# Sequence changes in a minibinder against a TrmB N-terminal domain-containing protein

The target is the transcription regulator TrmB N-terminal domain-containing protein from the TACK group.

Target sequence: MVGTMNILSVALKLLGMGRGEERLARHIYRKCGCTVSEIEKELKISRRTIYKNLIKLVKVGIVRRIPSEVNGRLAYMYHPLSSKELADLIKSRLDEVLGREEDVDSGTG

Starting binder sequence: SVEDLSPEELKLGRKIRLEILYAMKNAIDVFEEILKGDSPALDKKLDRILAFVEEKIDYMENPPKLKDYLKEGRKKIAQ

All structures and binding effects below are model predictions, and experiments might show otherwise.

## R17->S

With R17->S, predicted affinity decreases sharply relative to the starting design, which serves as the reference. Binder R17, in helix 1, forms a salt bridge with target E101. Serine is uncharged and much shorter, so it probably cannot reach the target here, and the variant has no reliable bound structure. The change is dropped.

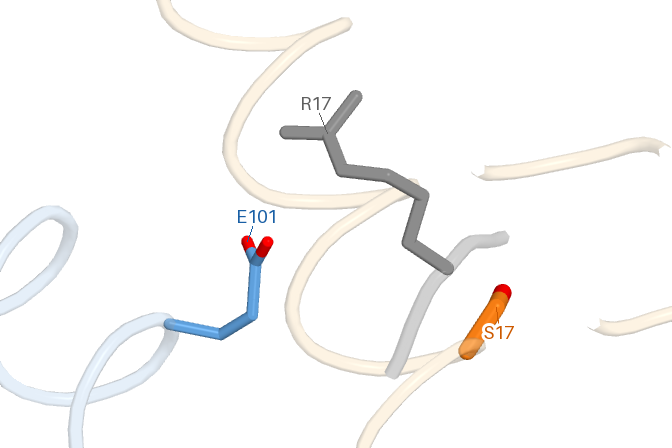
R17->S overlaid on the reference pose near target E101, with the old side chain gray, the new one orange and the target residue blue. Here and below, any dashes link polar atoms that lie close in one sampled model; the description keeps to bonds found in a majority of the models.

## K25->V, F31->Y and D58->Q

Computed binding goes down steeply when K25->V, F31->Y and D58->Q are combined. In the reference, binder K25 (helix 1) and D58 (helix 2) form salt bridges with target D95 and K13, respectively, while binder F31 rests against target I7. The variant cannot be placed with confidence and is discarded. Losing the charge pairs or bringing a hydroxyl into a nonpolar contact could each be responsible.

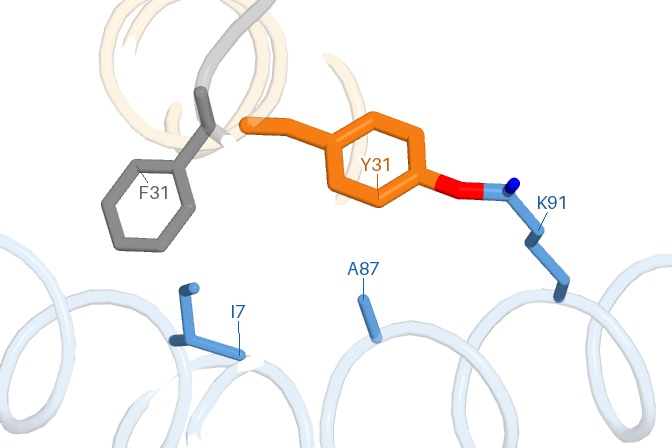
F31->Y with target I7, A87 and K91.

## L21->F, Y22->R and L50->V

The variant carrying L21->F, Y22->R and L50->V shows a large decrease in predicted affinity. In the reference, binder L21 lies against target V97 and L98, and binder Y22 touches target L98 and hydrogen-bonds to E102. On helix 2, binder L50 meets target N6, I7 and V10. Reshaping these largely hydrophobic contacts together may spoil the fit, but no dependable pose emerges to show how. The reference stands.

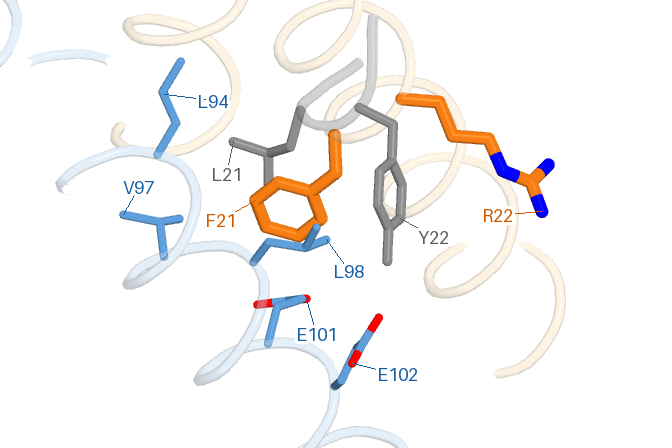
L21->F and Y22->R with target L94, V97, L98, E101 and E102.

## E32->N, D43->I and E54->V

Together, E32->N, D43->I and E54->V send computed binding far down. Binder E32, in helix 1, pairs with target K84 and K91, despite lying near the like-charged target D88. In helix 2, binder E54 leans on target K13, and binder D43 has no lasting contact. Loss of the E32 salt bridges is a plausible cause, although the variant's placement is uncertain and no change is isolated. The variant is not kept.

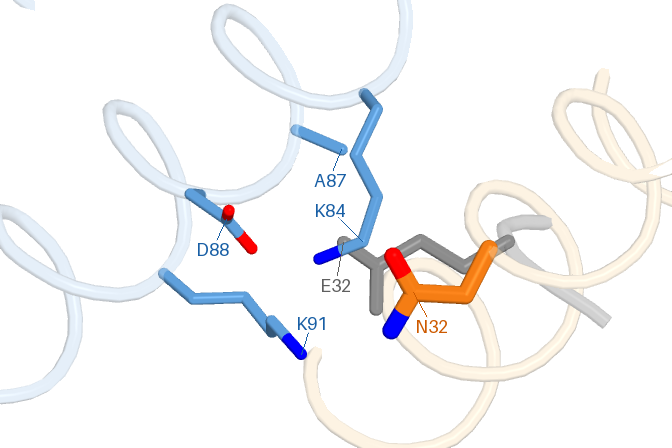
E32->N overlaid on the reference pose, with target K84, A87, D88 and K91.

## L21->M, I28->M and L50->I

Predicted affinity decreases with L21->M, I28->M and L50->I. Both methionines retain the earlier contacts and extend them, binder M21 to target L94 and binder M28 to target I7. Binder M24 also gains target L14. However, binder I50 only grazes target N6, I7 and V10, where leucine sits snugly. The β-branched isoleucine may lose more than the flexible methionines add, and the reference is retained.

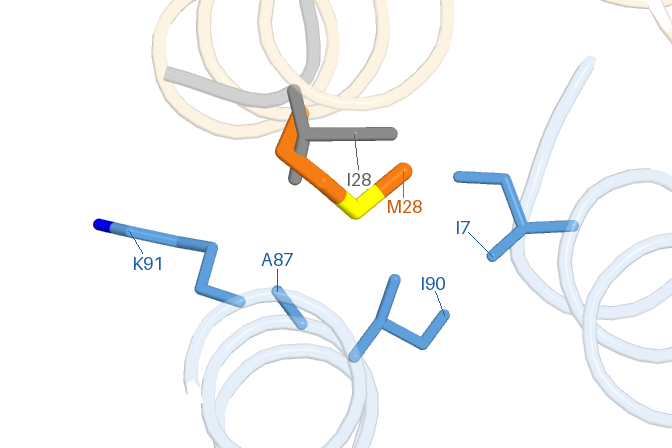
I28->M with target I7, A87, I90 and K91.

## L35->M and R74->K

Computed binding goes up with L35->M and R74->K. At the end of helix 1, binder L35 touches target S83, whereas the longer methionine also reaches target K84. Binder position 74, in helix 3, has no persistent contact before or after, and binder Y22 loses its hydrogen bond to target E102. The added packing is the likelier explanation, though the changes are not tested separately. This variant becomes the reference.

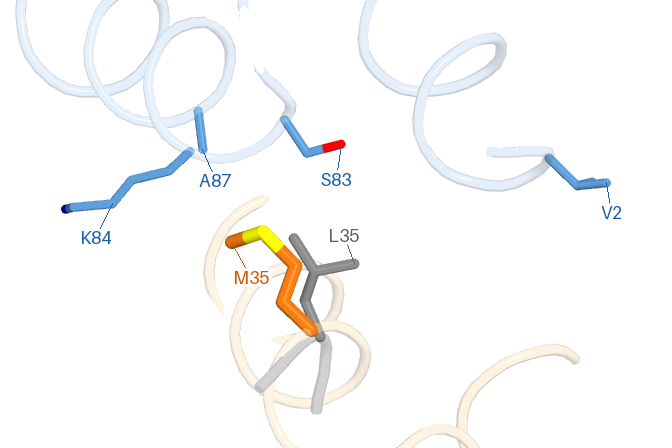
L35->M with target V2, S83, K84 and A87.

## L70->W

On its own, L70->W greatly decreases predicted affinity. Binder L70, in helix 3, makes no stable contact with the target, and the variant lacks a trustworthy pose, so contacts do not explain the result. The bulky indole might disturb how the binder's helices fit together in this sequence. The reference is unchanged.

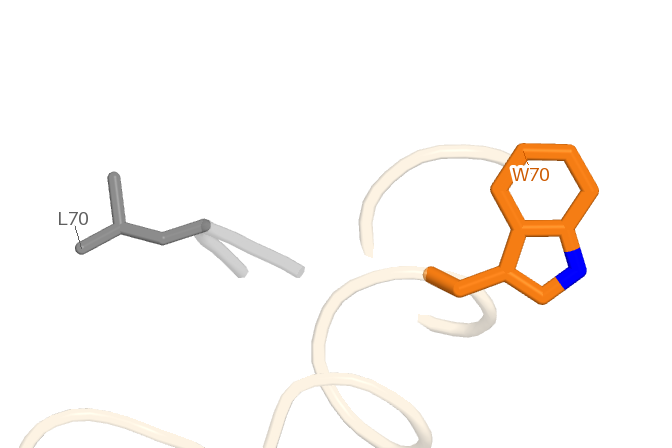
L70->W overlaid on the reference pose, with no target residue near enough to draw.

## D43->I

Predicted affinity increases when D43->I is made alone. Where aspartate has no regular partner, isoleucine settles against target V2, a nonpolar match for this part of helix 2. Elsewhere, binder M24 gains target I90, and binder K25 touches target L94 and re-forms its salt bridge with D95, while binder I57 loses target K13. The result suggests that E32->N or E54->V drives the loss in the earlier combination, although the background differs. D43->I is carried forward.

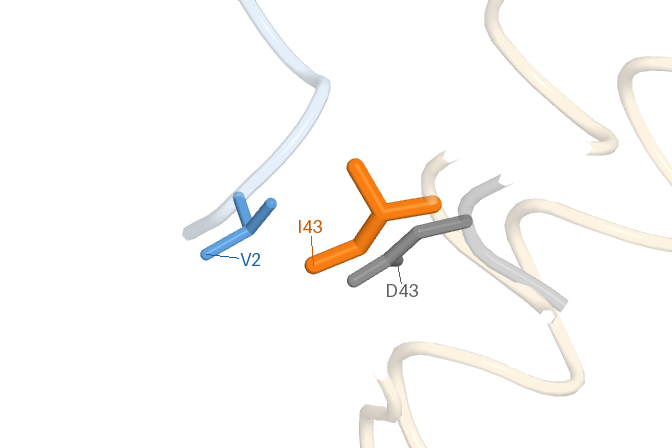
D43->I with target V2.

## R17->Y, K56->L and L70->W

With R17->Y, K56->L and L70->W, computed binding goes up. Binder position 17 trades its salt bridge with target E101 for packing against target V97, and binder L56, in helix 2, stays out of contact. Helix 3 now engages: binder W70 meets target L14, binder K74 meets target L14 and G16, and binder K76 pairs with target E101. Binder K25 and I57 lose their contacts with target L94 and L14, respectively.

Tyrosine, unlike serine, may be large enough to keep position 17 in the interface while K76 takes over the charge pair. Since L70->W alone is harmful in an earlier reference, its effect appears to depend on the surrounding sequence. All three changes enter the reference, with none individually credited.

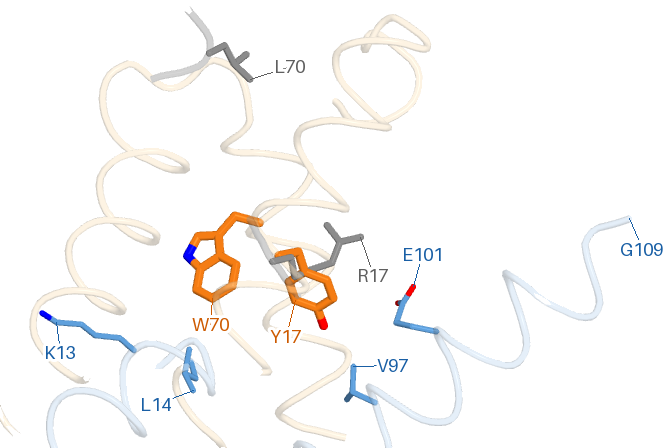
R17->Y and L70->W with target K13, L14, V97, E101 and G109.

## A23->G and A51->S

A23->G and A51->S leave predicted affinity about the same. Neither binder position, in helices 1 and 2 respectively, holds a target contact before or after. Binder V53 loses its packing against target V10 at no evident cost. The changes are not adopted.

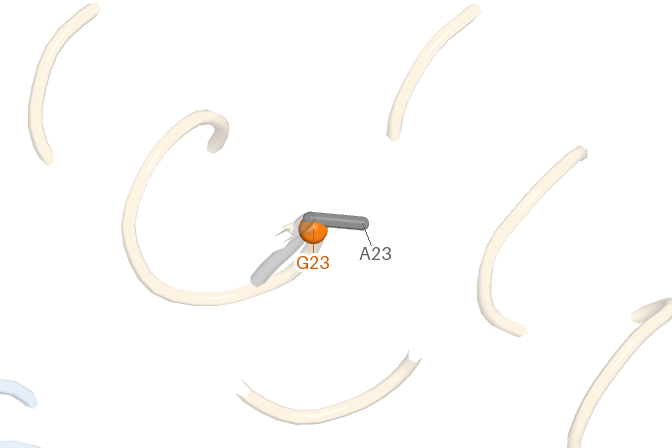
A23->G, with no target residue near enough to draw.

## A23->G and D38->P

Pairing A23->G with D38->P takes computed binding sharply down. Binder D38 lies in a loop and only brushes target V2, and the variant has no well-defined bound position. Because A23->G is tolerated in the preceding variant, suspicion falls on proline, which may distort the turn between helices 1 and 2. Both changes are dropped.

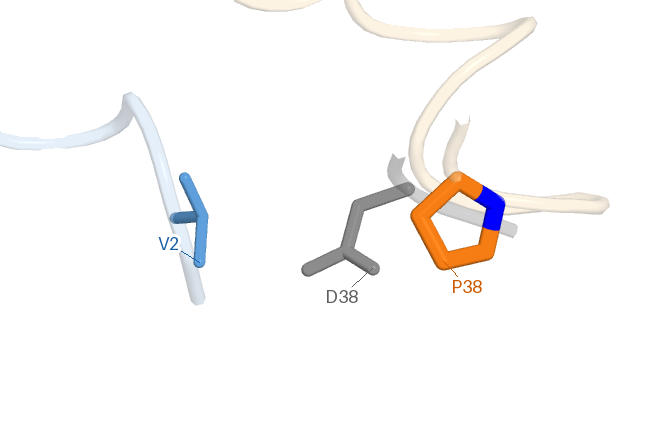
D38->P overlaid on the reference pose, with target V2.

## M35->Y and K76->G

A large decrease in predicted affinity follows M35->Y and K76->G. In the reference, binder M35 fits against target M1, S83 and K84, and binder K76 pairs with target E101. A rigid ring may not fit where methionine does, while glycine removes the salt bridge and could loosen helix 3. No convincing complex is obtained, and the variant is set aside.

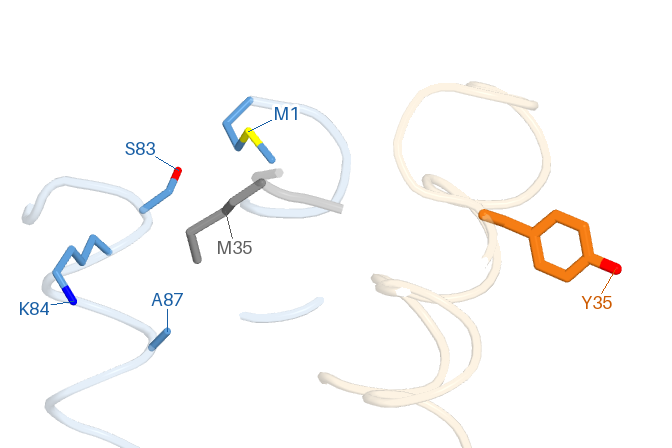
M35->Y overlaid on the reference pose, with target M1, S83, K84 and A87.

## E32->Y

Computed binding goes far down with E32->Y. Binder E32 forms a salt bridge with target K91 while sitting near target D88. Tyrosine removes both the attraction and the repulsion, adds bulk, and leaves the binding mode unresolved. Along with the variant containing E32->N, this suggests that the charge pair outweighs the nearby like charge. Glutamate stays.

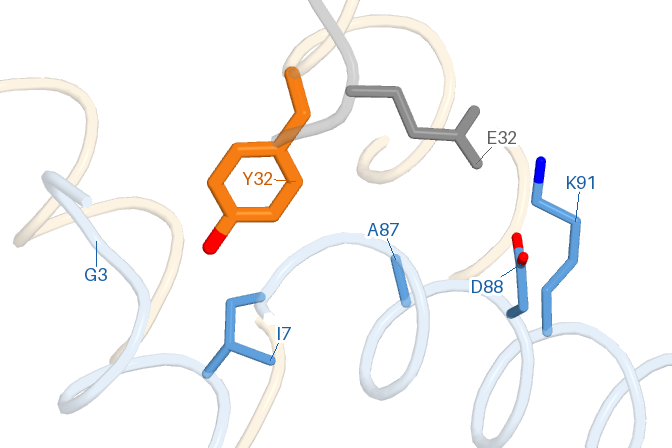
E32->Y overlaid on the reference pose, with target G3, I7, A87, D88 and K91.

## L66->F

Predicted affinity is essentially unchanged by L66->F. Neither side chain at this binder loop position engages the target. Binder Q79 gains a backbone hydrogen bond with target R93, while binder R14 and I77 lose packing against target E101 and L14, respectively. These shifts may offset one another, and the change is not kept.

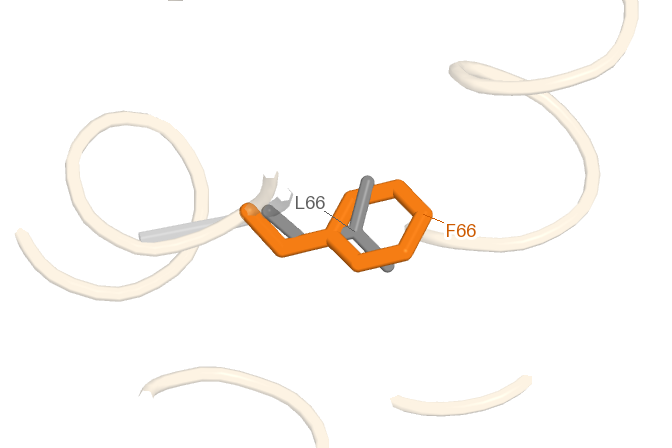
L66->F, with no target residue near enough to draw.

## N26->E

With N26->E, computed binding holds level. Binder position 26 is in helix 1, but neither residue has a consistent target partner, so the added charge probably has little to act on. The reference keeps asparagine.

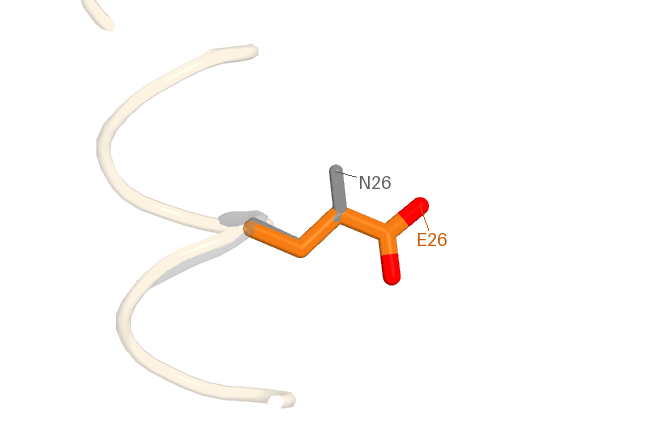
N26->E, with no target residue within drawing range.

## I49->T

I49->T makes no appreciable difference to predicted affinity. Unlike its neighbor L50, this position in binder helix 2 makes no sustained target contact, which may be why the smaller, polar threonine is tolerated. It is not carried forward.

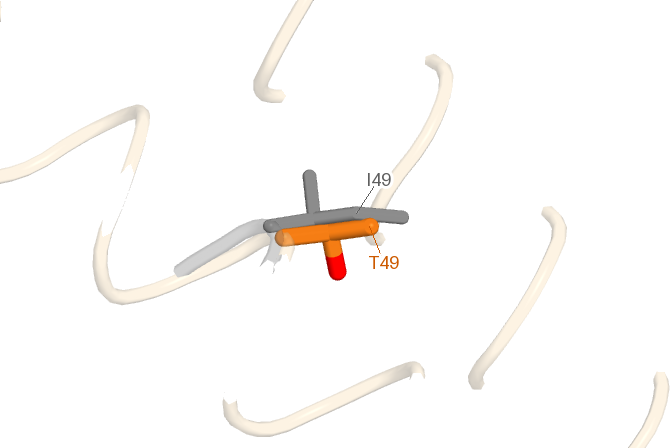
I49->T, with no target residue close enough to show.

## A51->S

Computed binding stays about the same with A51->S alone. Neither side chain at this site in binder helix 2 holds on to the target, consistent with the neutral result alongside A23->G. The reference remains as it is.

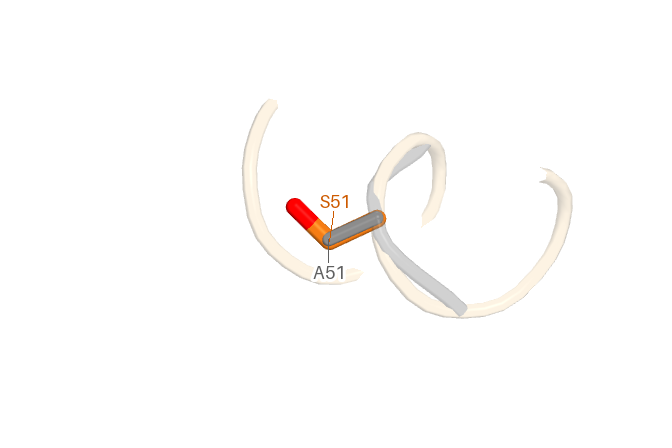
A51->S, with no target residue near enough to draw.

## The final design and what the predictions favor

The best design carries R17->Y, L35->M, D43->I, K56->L, L70->W and R74->K. Its predicted affinity is far higher than that of the start, and its interface is modelled with confidence.

Final sequence: SVEDLSPEELKLGRKIYLEILYAMKNAIDVFEEIMKGDSPALIKKLDRILAFVEELIDYMENPPKLKDYWKEGKKKIAQ

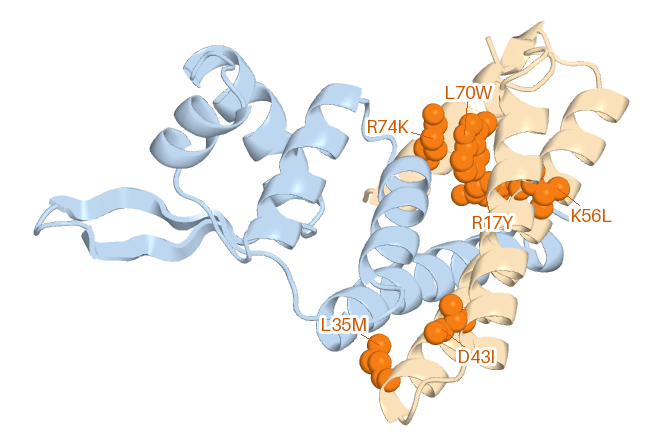
The final complex, with the target pale blue, the binder pale orange and side chains that differ from the start as orange spheres.

The predictions favor a broad hydrophobic face. On helix 1, binder Y17, L21, Y22, M24, I28 and F31 cover the target helix from S83 to L98, along with target I7, V10 and L14. Leucine appears to suit binder position 50, against target I7 and V10. Near the target's N terminus, the favored residues are a flexible methionine at binder position 35 and a nonpolar isoleucine at 43, the only gain traced to a single change. Binder W70, K74 and I77 add cover over target L14, although tryptophan is accepted only in a suitable sequence context.

Around this face, the predictions favor complementary charges: binder R14 and K76 for target E101, binder K25 for target D95, binder E32 for target K91, and binder E54 for target K13. They disfavor serine at binder position 17 and loss of glutamate at 32. On the weaker evidence of combined changes, they also disfavor β-branched residues at 50, tyrosine at 35, proline at 38 and glycine at 76. The changes tried at the noncontacting binder positions 23, 26, 49, 51 and 66 bring no predicted benefit.